# Side-chain substitutions in a minibinder against ribosomal RNA large subunit methyltransferase H

A loop tryptophan was the most distinctive residue of the binding site on the target, ribosomal RNA large subunit methyltransferase H from Spirochaetota. The site combined helices and loops, and the binder was a helical protein of 77 residues. All structures and binding effects described here were computed, and none was measured.

Target sequence: MKKKIIIAAVGNLTQSWAVIADDYIRRIERVFTLETIIIRENRLPPENSGGYEKELQKIFFSLIPSKAGLGVCSPEGKSLDSPGFSRLIFSQFEKNDCLVFAVGGGQGIPEAVKKKADTILSFSNMVFPHMLFRIMLFEQIYRAITIRNHHPYHK

Starting binder sequence: QSPFERQASIIRPVFQALIKYLREKLDAIDDSRDARQLQADIRALESLLERLDNGDEEALDELPEAFERIFDRWFGQ

The two are predicted to dock like this:
């Protein structure tokens, strides 16, 4: 049974963005079961209300299986190089059959979710459009697989 | 590996994938004005990647904006 990666992300996803990610998804799915879950912001309380963070936290916790590793993507997180990210993924799968990557919206990830994270990750100090960041995450997951398998994709 | 080189190594493959999909779209375009615009967009991204490969740190700052502009033009909505 393949190990499972869940990418839980805040924000609407248009069909157009899936086209760019498709090649990476197909490559990743040779090794992992990959599930993408979109948390729709129009189903949340207004961002400036006290309910937004609490409802978002409740949703994230409902999406995380009881025996799953949790990585949170946030600007203050540790910047790992690609071999470090590969070791992180595969070390998590030594303990769990599922690894969840949580990606926030404009208000970021609720603190309670960050506190529960096994690791907090950052790919760059720069601000990226939401869809570019998601594609970067897919690319790094595929690259992590190739590093584990000694494939020349990672130079 | 410097912070610049690490960031460049992350962003380069993403933009290479974008260029691939733009070239597939170019092959299907019949309208000469659209084809010229799309080819200009592809050349702009390739130029930024070449600058990135030559150590031009400003290319890192320009790539997100270029991506957003070009993606909205061809994949928006």
């Amino acid at each position: 049974m393949k190990k499972k990666i869940i990418i839980a992300a805040v924000g609407n996803l248009t069909q157009s963005w899936a086209v760019i990610a498709d090649d990476y998804i197909r490559r990743i799915e040779r090794v992992f079961t990959l599930e993408t879950i979109i948390i729709r912001e129009n189903r949340l309380p207004p961002e400036n209300s006290g309910g937004y963070e609490k409802e978002l936290q409740k949703i994230f916790f409902s999406l995380i299986p009881s025996k799953a590793g949790l990585g949170v993507c946030s600007p203050e997180g540790k910047s790992l190089d690609s071999p470090g990210f590969s070791r992180l993924i595969f070390s998590q799968f030594e303990k769990n059959d599922c690894l969840v990557f949580a990606v926030g919206g404009g208000q970021g990830i609720p603190e309670a979710v960050k506190k529960k994270a096994d690791t907090i990750l950052s790919f760059s100090n720069m601000v990226f459009p939401h869809m570019l960041f998601r594609i970067m995450l897919f690319e790094q997951i595929y690259r992590a697989i190739t590093i584990r398998n000694h494939h020349p994709y990672h130079k | 590996q410097s912070p610049f080189e690490r960031q460049a190594s992350i962003i380069r493959p993403v933009f290479q994938a974008l260029i691939k999909y733009l070239r597939e779209k170019l092959d299907a375009i019949d309208d000469s004005r659209d084809a010229r615009q799309l080819q200009a967009d592809i050349r702009a991204l390739e130029s930024l990647l070449e600058r990135l490969d030559n150590g031009d740190e400003e290319a890192l700052d320009e790539l997100p904006e270029a991506f957003e502009r070009i993606f909205d033009r061809w994949f928006g909505q």

In the starting model, the binder met the target mainly through helices 1 and 3. Each mutant was made from the best design so far and compared with it.

## Y21V and F75T

As a result of Y21V and F75T, predicted affinity was neither gained nor lost. In binder helix 1, Y21 had rested on target V19, whereas the smaller valine met target I20. In the binder's terminal loop, T75 retained the packing and backbone hydrogen bond that F75 had made with target S16, as a main-chain bond needs no aromatic ring. The starting design was kept.

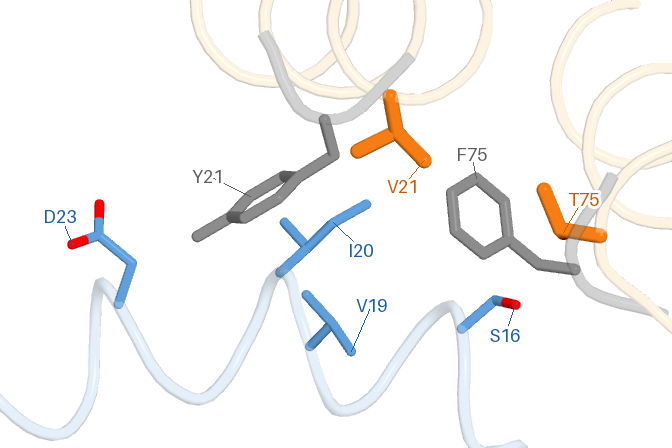
Binder Y21V and F75T beside target S16, V19, I20 and D23, with old side chains in gray, new ones in orange and target residues in blue. The close-ups each come from a single predicted structure, whose polar contacts are dashed; a bond that most other predictions lack is treated as absent in the text.

## Y21M and E68F

With Y21M and E68F, interaction with the target was predicted to be disfavoured. Binder Y21 had contacted target V19, and E68 in helix 3 had lain against target P129. The mutant could not be placed reliably on the target, so its contacts offered no explanation. Neither substitution was retained.

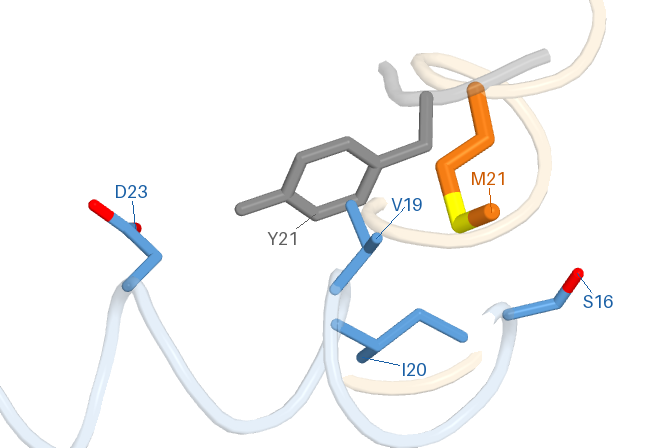
Binder Y21M near target S16, V19, I20 and D23.

## V14G

The V14G mutant looked like a large step backward in predicted binding. V14, in binder helix 1, had sat among target L132, I135, M136 and E139, and no dependable complex emerged without it. Glycine probably left this largely hydrophobic hollow empty and may also have loosened the helix. Valine stayed.

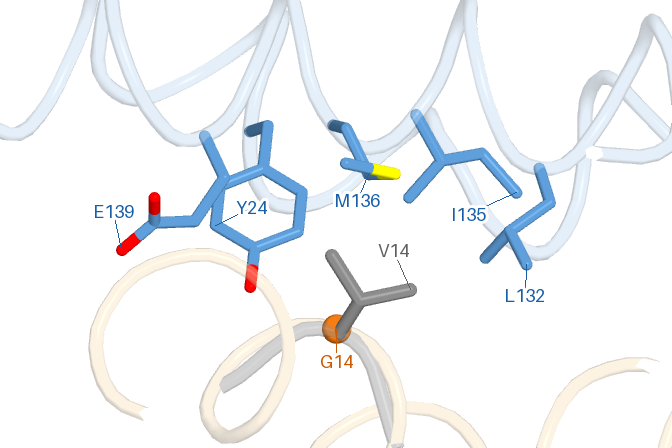
Binder V14G laid onto the earlier design's pose, with target Y24, L132, I135, M136 and E139.

## F15Y

Once F15Y was introduced, binding was expected to fall far below that of the best design so far. F15, in binder helix 1, had touched target L132, while the mutant's binding mode was uncertain. Tyrosine adds only a hydroxyl, which may have lacked room or a hydrogen-bond partner in these nonpolar surroundings. The mutant was discarded.

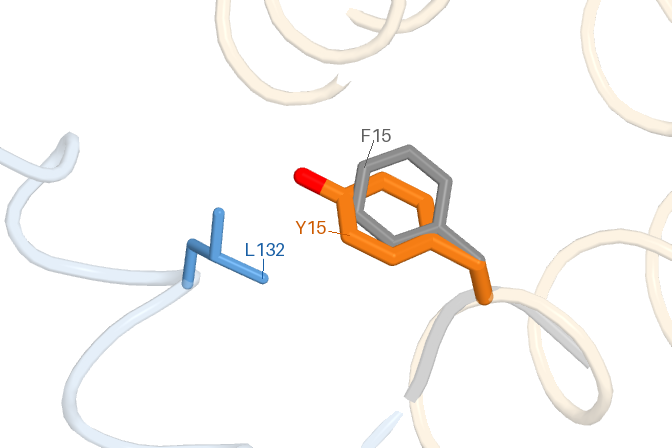
Binder F15Y superimposed on the earlier design's pose beside target L132.

## K20V and F67L

The computed binding call for K20V with F67L was a loss. K20, in binder helix 1, had made no consistent target contact, whereas F67 in helix 3 had leaned on target W17 and L132. Removing that ring was a plausible cause, but the substitutions were not tested separately and the mutant gave no trustworthy arrangement. Both were dropped.

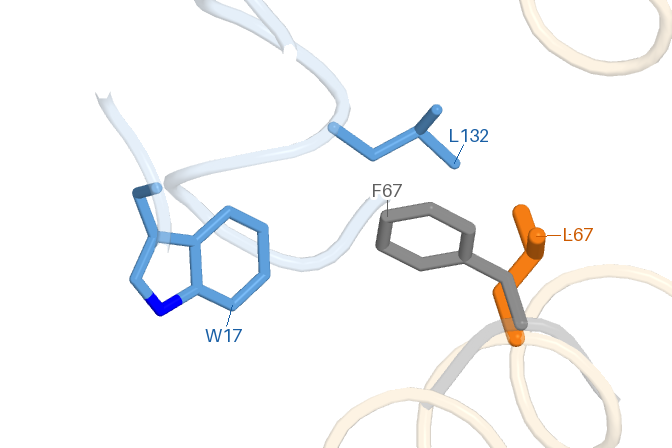
Binder F67L laid onto the earlier design's pose beside target W17 and L132.

## L60K

As a result of L60K, modelled affinity declined. L60, in binder helix 3, had made a hydrophobic contact with target loop residue M126. The mutant's position on the target remained unresolved, so a mismatch between charged lysine and nonpolar methionine could only be inferred. The starting design remained the best so far.

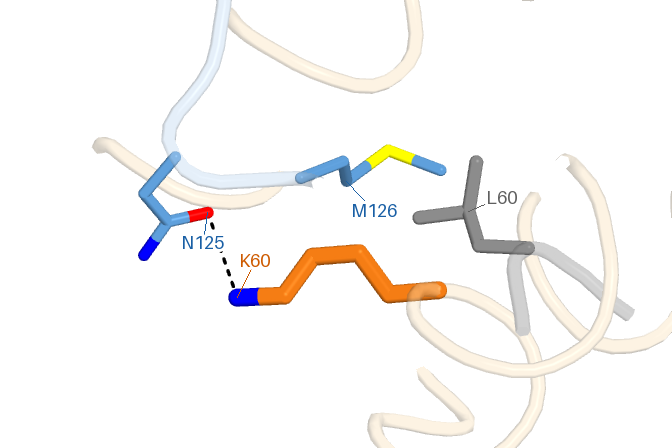
Binder L60K near target N125 and M126.

## F71N

Under F71N, interaction with the target was predicted to be favoured. F71, in binder helix 3, had lain against target S16 and W17; asparagine stayed against W17 and formed a hydrogen bond to it. Binder L18 also reached target W17, and binder F67 added target P129 and M131. The smaller, polar side chain may have let its neighbours settle around the tryptophan. F71N was carried forward.

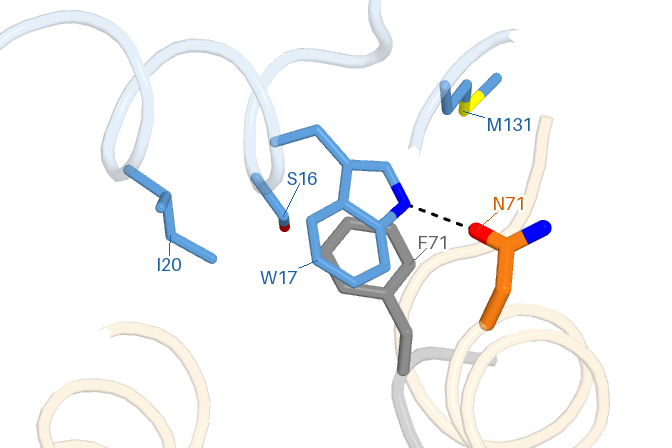
Binder F71N with target S16, W17, I20 and M131.

## R6Y and Q7E

The mutant carrying R6Y and Q7E looked like a step backward in the predictions. Early in binder helix 1, Y6 kept the arginine's contacts with target L80 and D81, added F123 and hydrogen-bonded to the L80 backbone. Binder E7 remained against target S124 and bonded to both it and the N125 backbone. These added contacts did not explain the loss, although polar groups pay a price for shedding water. The pair was rejected.

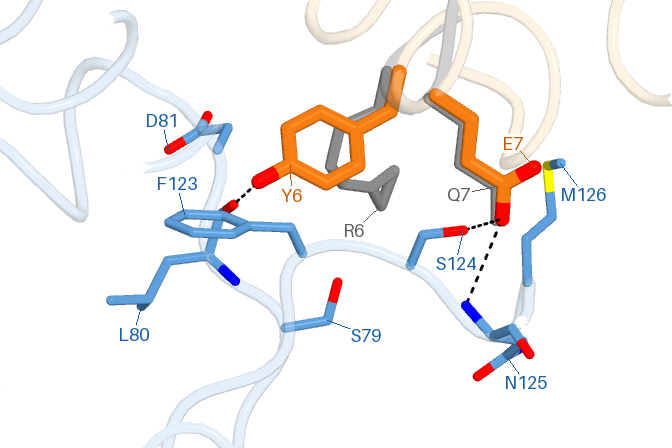
Binder R6Y and Q7E with target residues including L80, D81, F123, S124 and N125.

## L22Y

Once L22Y was introduced, binding was expected to decrease. L22, in binder helix 1, had lacked a stable target contact, and tyrosine only grazed target S16. Some contacts appeared elsewhere along that helix, but binder F67 lost target M131 and L132, and binder N71 lost its hydrogen bond to target W17. The bulky ring may have disturbed the seating of helix 3. Leucine was kept.

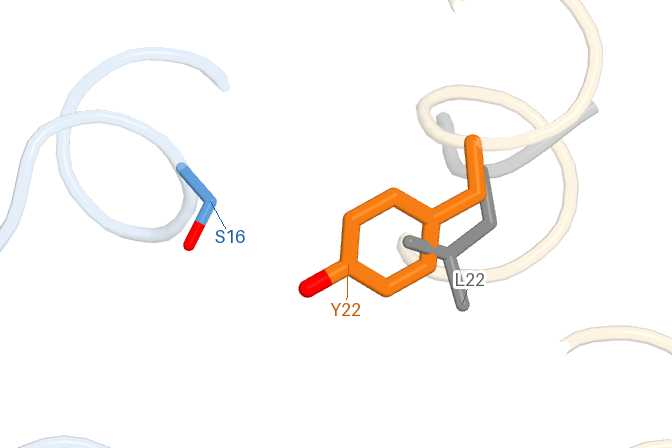
Binder L22Y beside target S16.

## Q7L and P64I

The computed binding call for Q7L with P64I was a gain. Binder Q7 had reached only target S124, while leucine extended to M126 and F128. In binder helix 3, replacing P64 with isoleucine preserved contact with target F128 and exchanged M126 for P129. Binder I11 also gained target M136. Better nonpolar coverage of the target loop probably helped, though neither substitution could be credited alone. Both were carried forward.

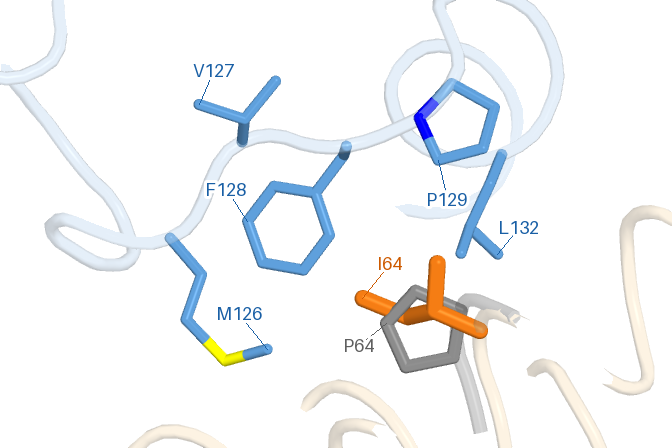
Binder P64I with target M126, V127, F128, P129 and L132.

## V14K and F67H

As a result of V14K and F67H, predicted affinity dropped sharply. Binder V14 had contacted target I135, M136 and E139, and binder F67 had spanned target W17, P129, M131 and L132. No reliable complex was obtained for the mutant. Both substitutions brought polarity to mostly hydrophobic surfaces, so either could have been responsible, and neither was kept.

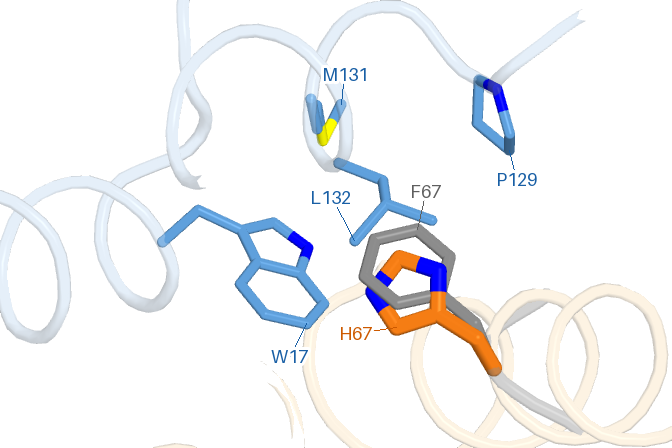
Binder F67H overlaid on the earlier design's pose, with target W17, P129, M131 and L132.

## A17L

Under A17L, the modelled interaction was favoured. A17, in binder helix 1, had scarcely reached target Y24, whereas leucine lay across I20, D23 and Y24, apparently filling spare room along that target helix. Binder S9 gained a hydrogen bond to target R143 and binder L18 met target I20, although binder L7 lost target M126. A17L joined the best design so far.

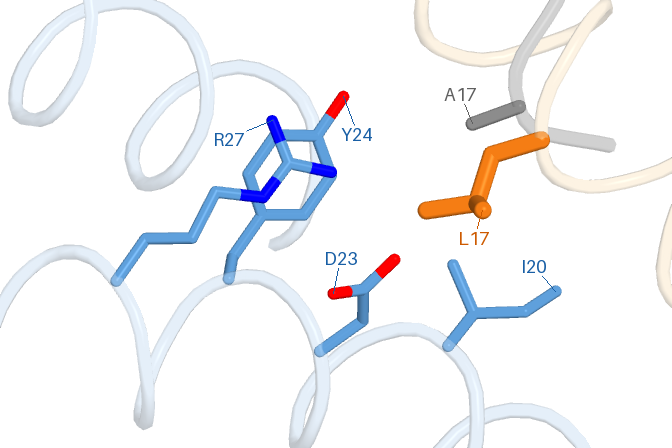
Binder A17L with target I20, D23, Y24 and R27.

## V14I

The V14I mutant looked like a wash for predicted binding. Isoleucine kept the binder valine's contacts with target I135, M136 and E139 and added Y24 and L132. The hollow thus seemed to accept a slightly larger branched side chain without rewarding it. Valine was retained.

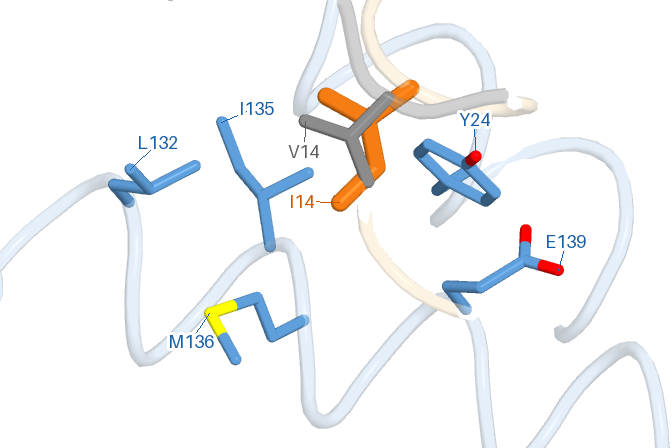
Binder V14I among target Y24, L132, I135, M136 and E139.

## R6E

With R6E in place, binding was expected to stay about level with the best design so far. Like the binder's arginine, glutamate lay against target D81, and it added hydrogen bonds to the backbone and side chain of target S82. Tolerance of a charge reversal suggested that attraction to D81 was not essential. R6E was not adopted.

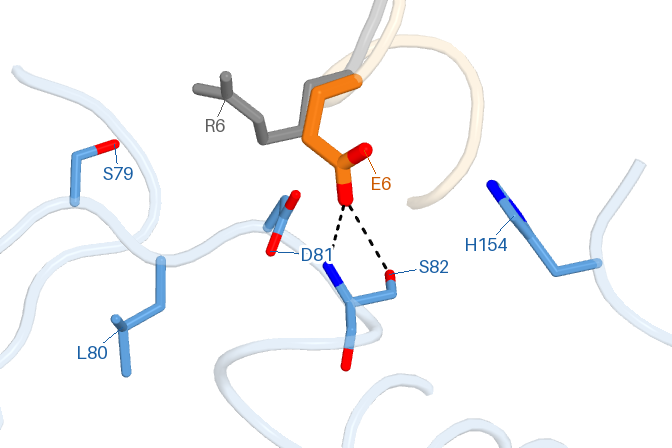
Binder R6E near target S79, L80, D81, S82 and H154.

## L18M and F75N

The predicted binding call for L18M with F75N was a gain. In binder helix 1, methionine kept the leucine's contacts with target W17 and I20. Binder F75 had covered target S16 and W17, whereas asparagine only brushed W17. Binder L22 and I70 now met that tryptophan, while N71 lost its hydrogen bond to it. A flexible methionine and a smaller loop residue may together have allowed closer packing around the indole ring. Both were carried forward.

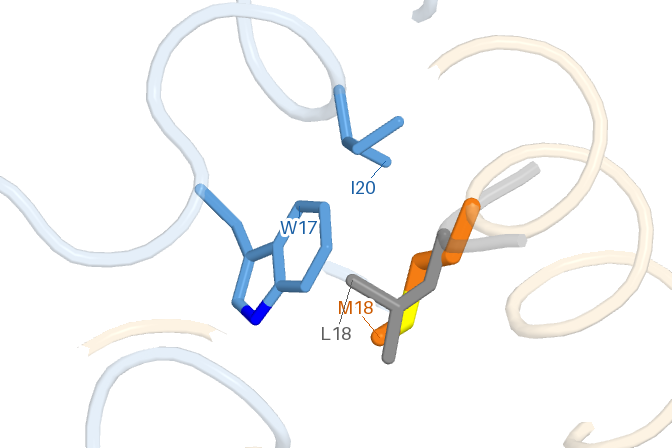
Binder L18M beside target W17 and I20.

## L7F and S9A

As a result of L7F and S9A, computed affinity fell steeply. Binder F7 added target M126 and M136 to the leucine's contacts with S124 and F128. However, A9 lost the backbone and side-chain hydrogen bonds that binder S9 had made to target R143. Farther along helix 1, M18 and L22 parted from target W17, and Y21 from target V19. The larger ring, the missing bonds or both may have shifted the helix. The mutant was discarded.

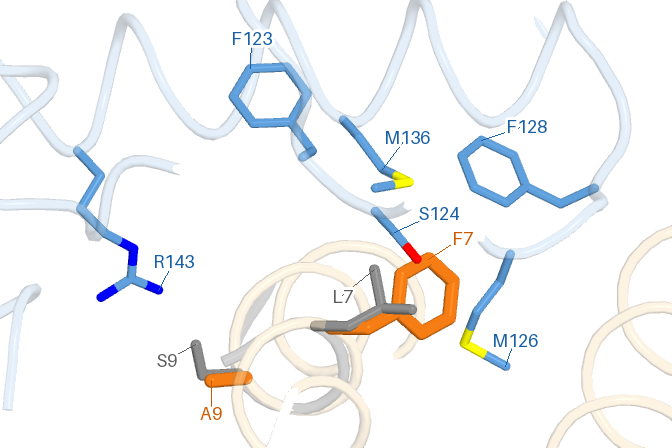
Binder L7F and S9A with target F123, S124, M126, F128, M136 and R143.

## L7T

Under L7T, interaction with the target was predicted to be disfavoured. Threonine stayed against target S124 and hydrogen-bonded to it, but did not reach F128 as the binder's leucine had. Binder S9 also lost its side-chain bond to target R143. The new polar contact apparently could not replace the leucine's nonpolar reach, and L7 was kept.

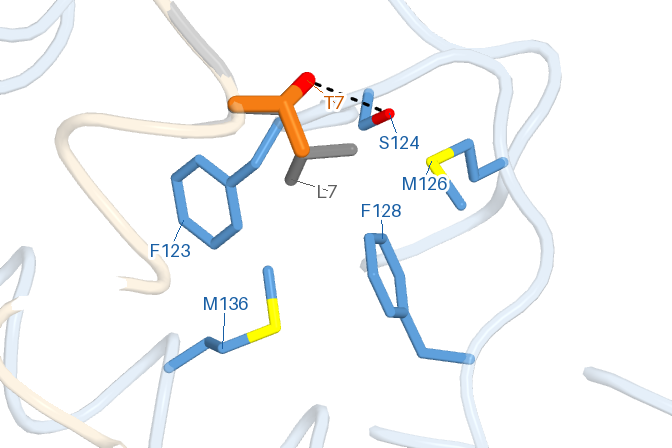
Binder L7T with target F123, S124, M126, F128 and M136.

## S9Q and F15W

The mutant carrying S9Q and F15W looked like a setback for modelled binding. Binder Q9 kept the backbone hydrogen bond to target R143 but lacked the serine's side-chain bond. Binder F15 had only skimmed target L132; tryptophan instead met target W17, which lost contact with binder L22 and I70. Crowding there or the missing bond could have caused the decline. Neither substitution was retained.

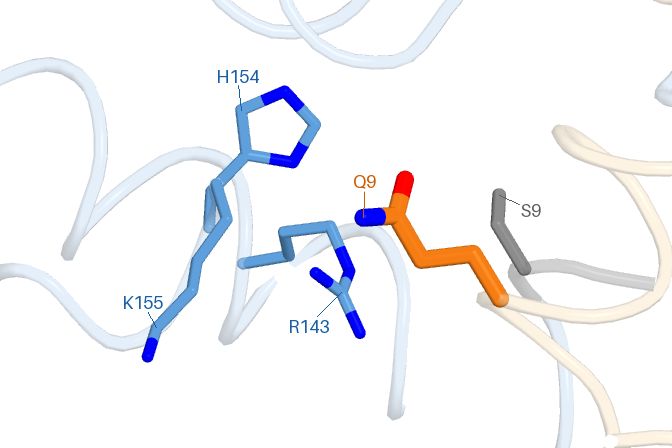
Binder S9Q near target R143, H154 and K155.

## The final design

The best design overall carried Q7L, A17L, L18M, P64I, F71N and F75N. It was predicted to bind far better than the starting design, and its interface was modelled with confidence.

Final binder sequence: QSPFERLASIIRPVFQLMIKYLREKLDAIDDSRDARQLQADIRALESLLERLDNGDEEALDELIEAFERINDRWNGQ

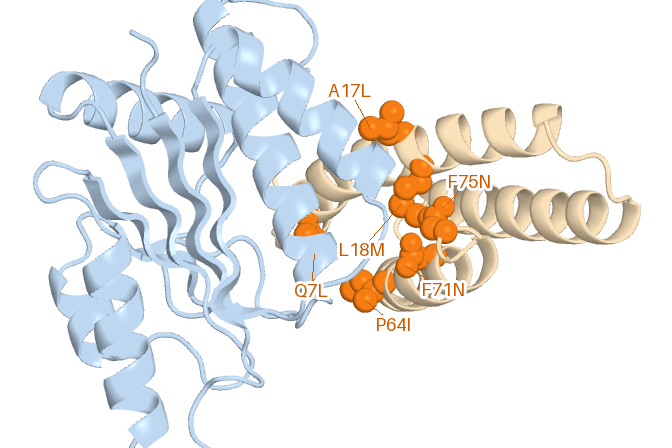
The final complex, with the target in pale blue, the binder in pale orange and side chains that differ from the start as orange spheres.

## What the target wanted from a binder

The predictions favoured an aliphatic face on binder helix 1. I10, I11 and V14 covered the target helix around I135 and M136, with valine or isoleucine serving about equally at position 14. Leucine was preferred to alanine at binder position 17, facing target I20, D23 and Y24. The target loop from S124 to P129 was best served by nonpolar binder residues L7, L60 and I64.

Around target W17, the favoured arrangement combined hydrophobic binder residues M18, L22, F67 and I70 with a small polar asparagine at 71, whose hydrogen bond appeared dispensable. Asparagine at 75 was tested only alongside M18. Binder S9 supplied hydrogen bonds to target R143, and both mutants that replaced it fared worse, although each carried a second substitution. Binder position 6 tolerated either charge.

The predictions argued against glycine at binder position 14, tyrosine at 15 or 22, lysine at 60 and threonine at 7. Paired substitutions also cautioned, less directly, against lysine at 14, tryptophan at 15, glutamate or phenylalanine at 7, and replacing F67. Overall, they favoured nonpolar side chains sized to the available space over added aromatic bulk or extra hydrogen bonds to the target loops.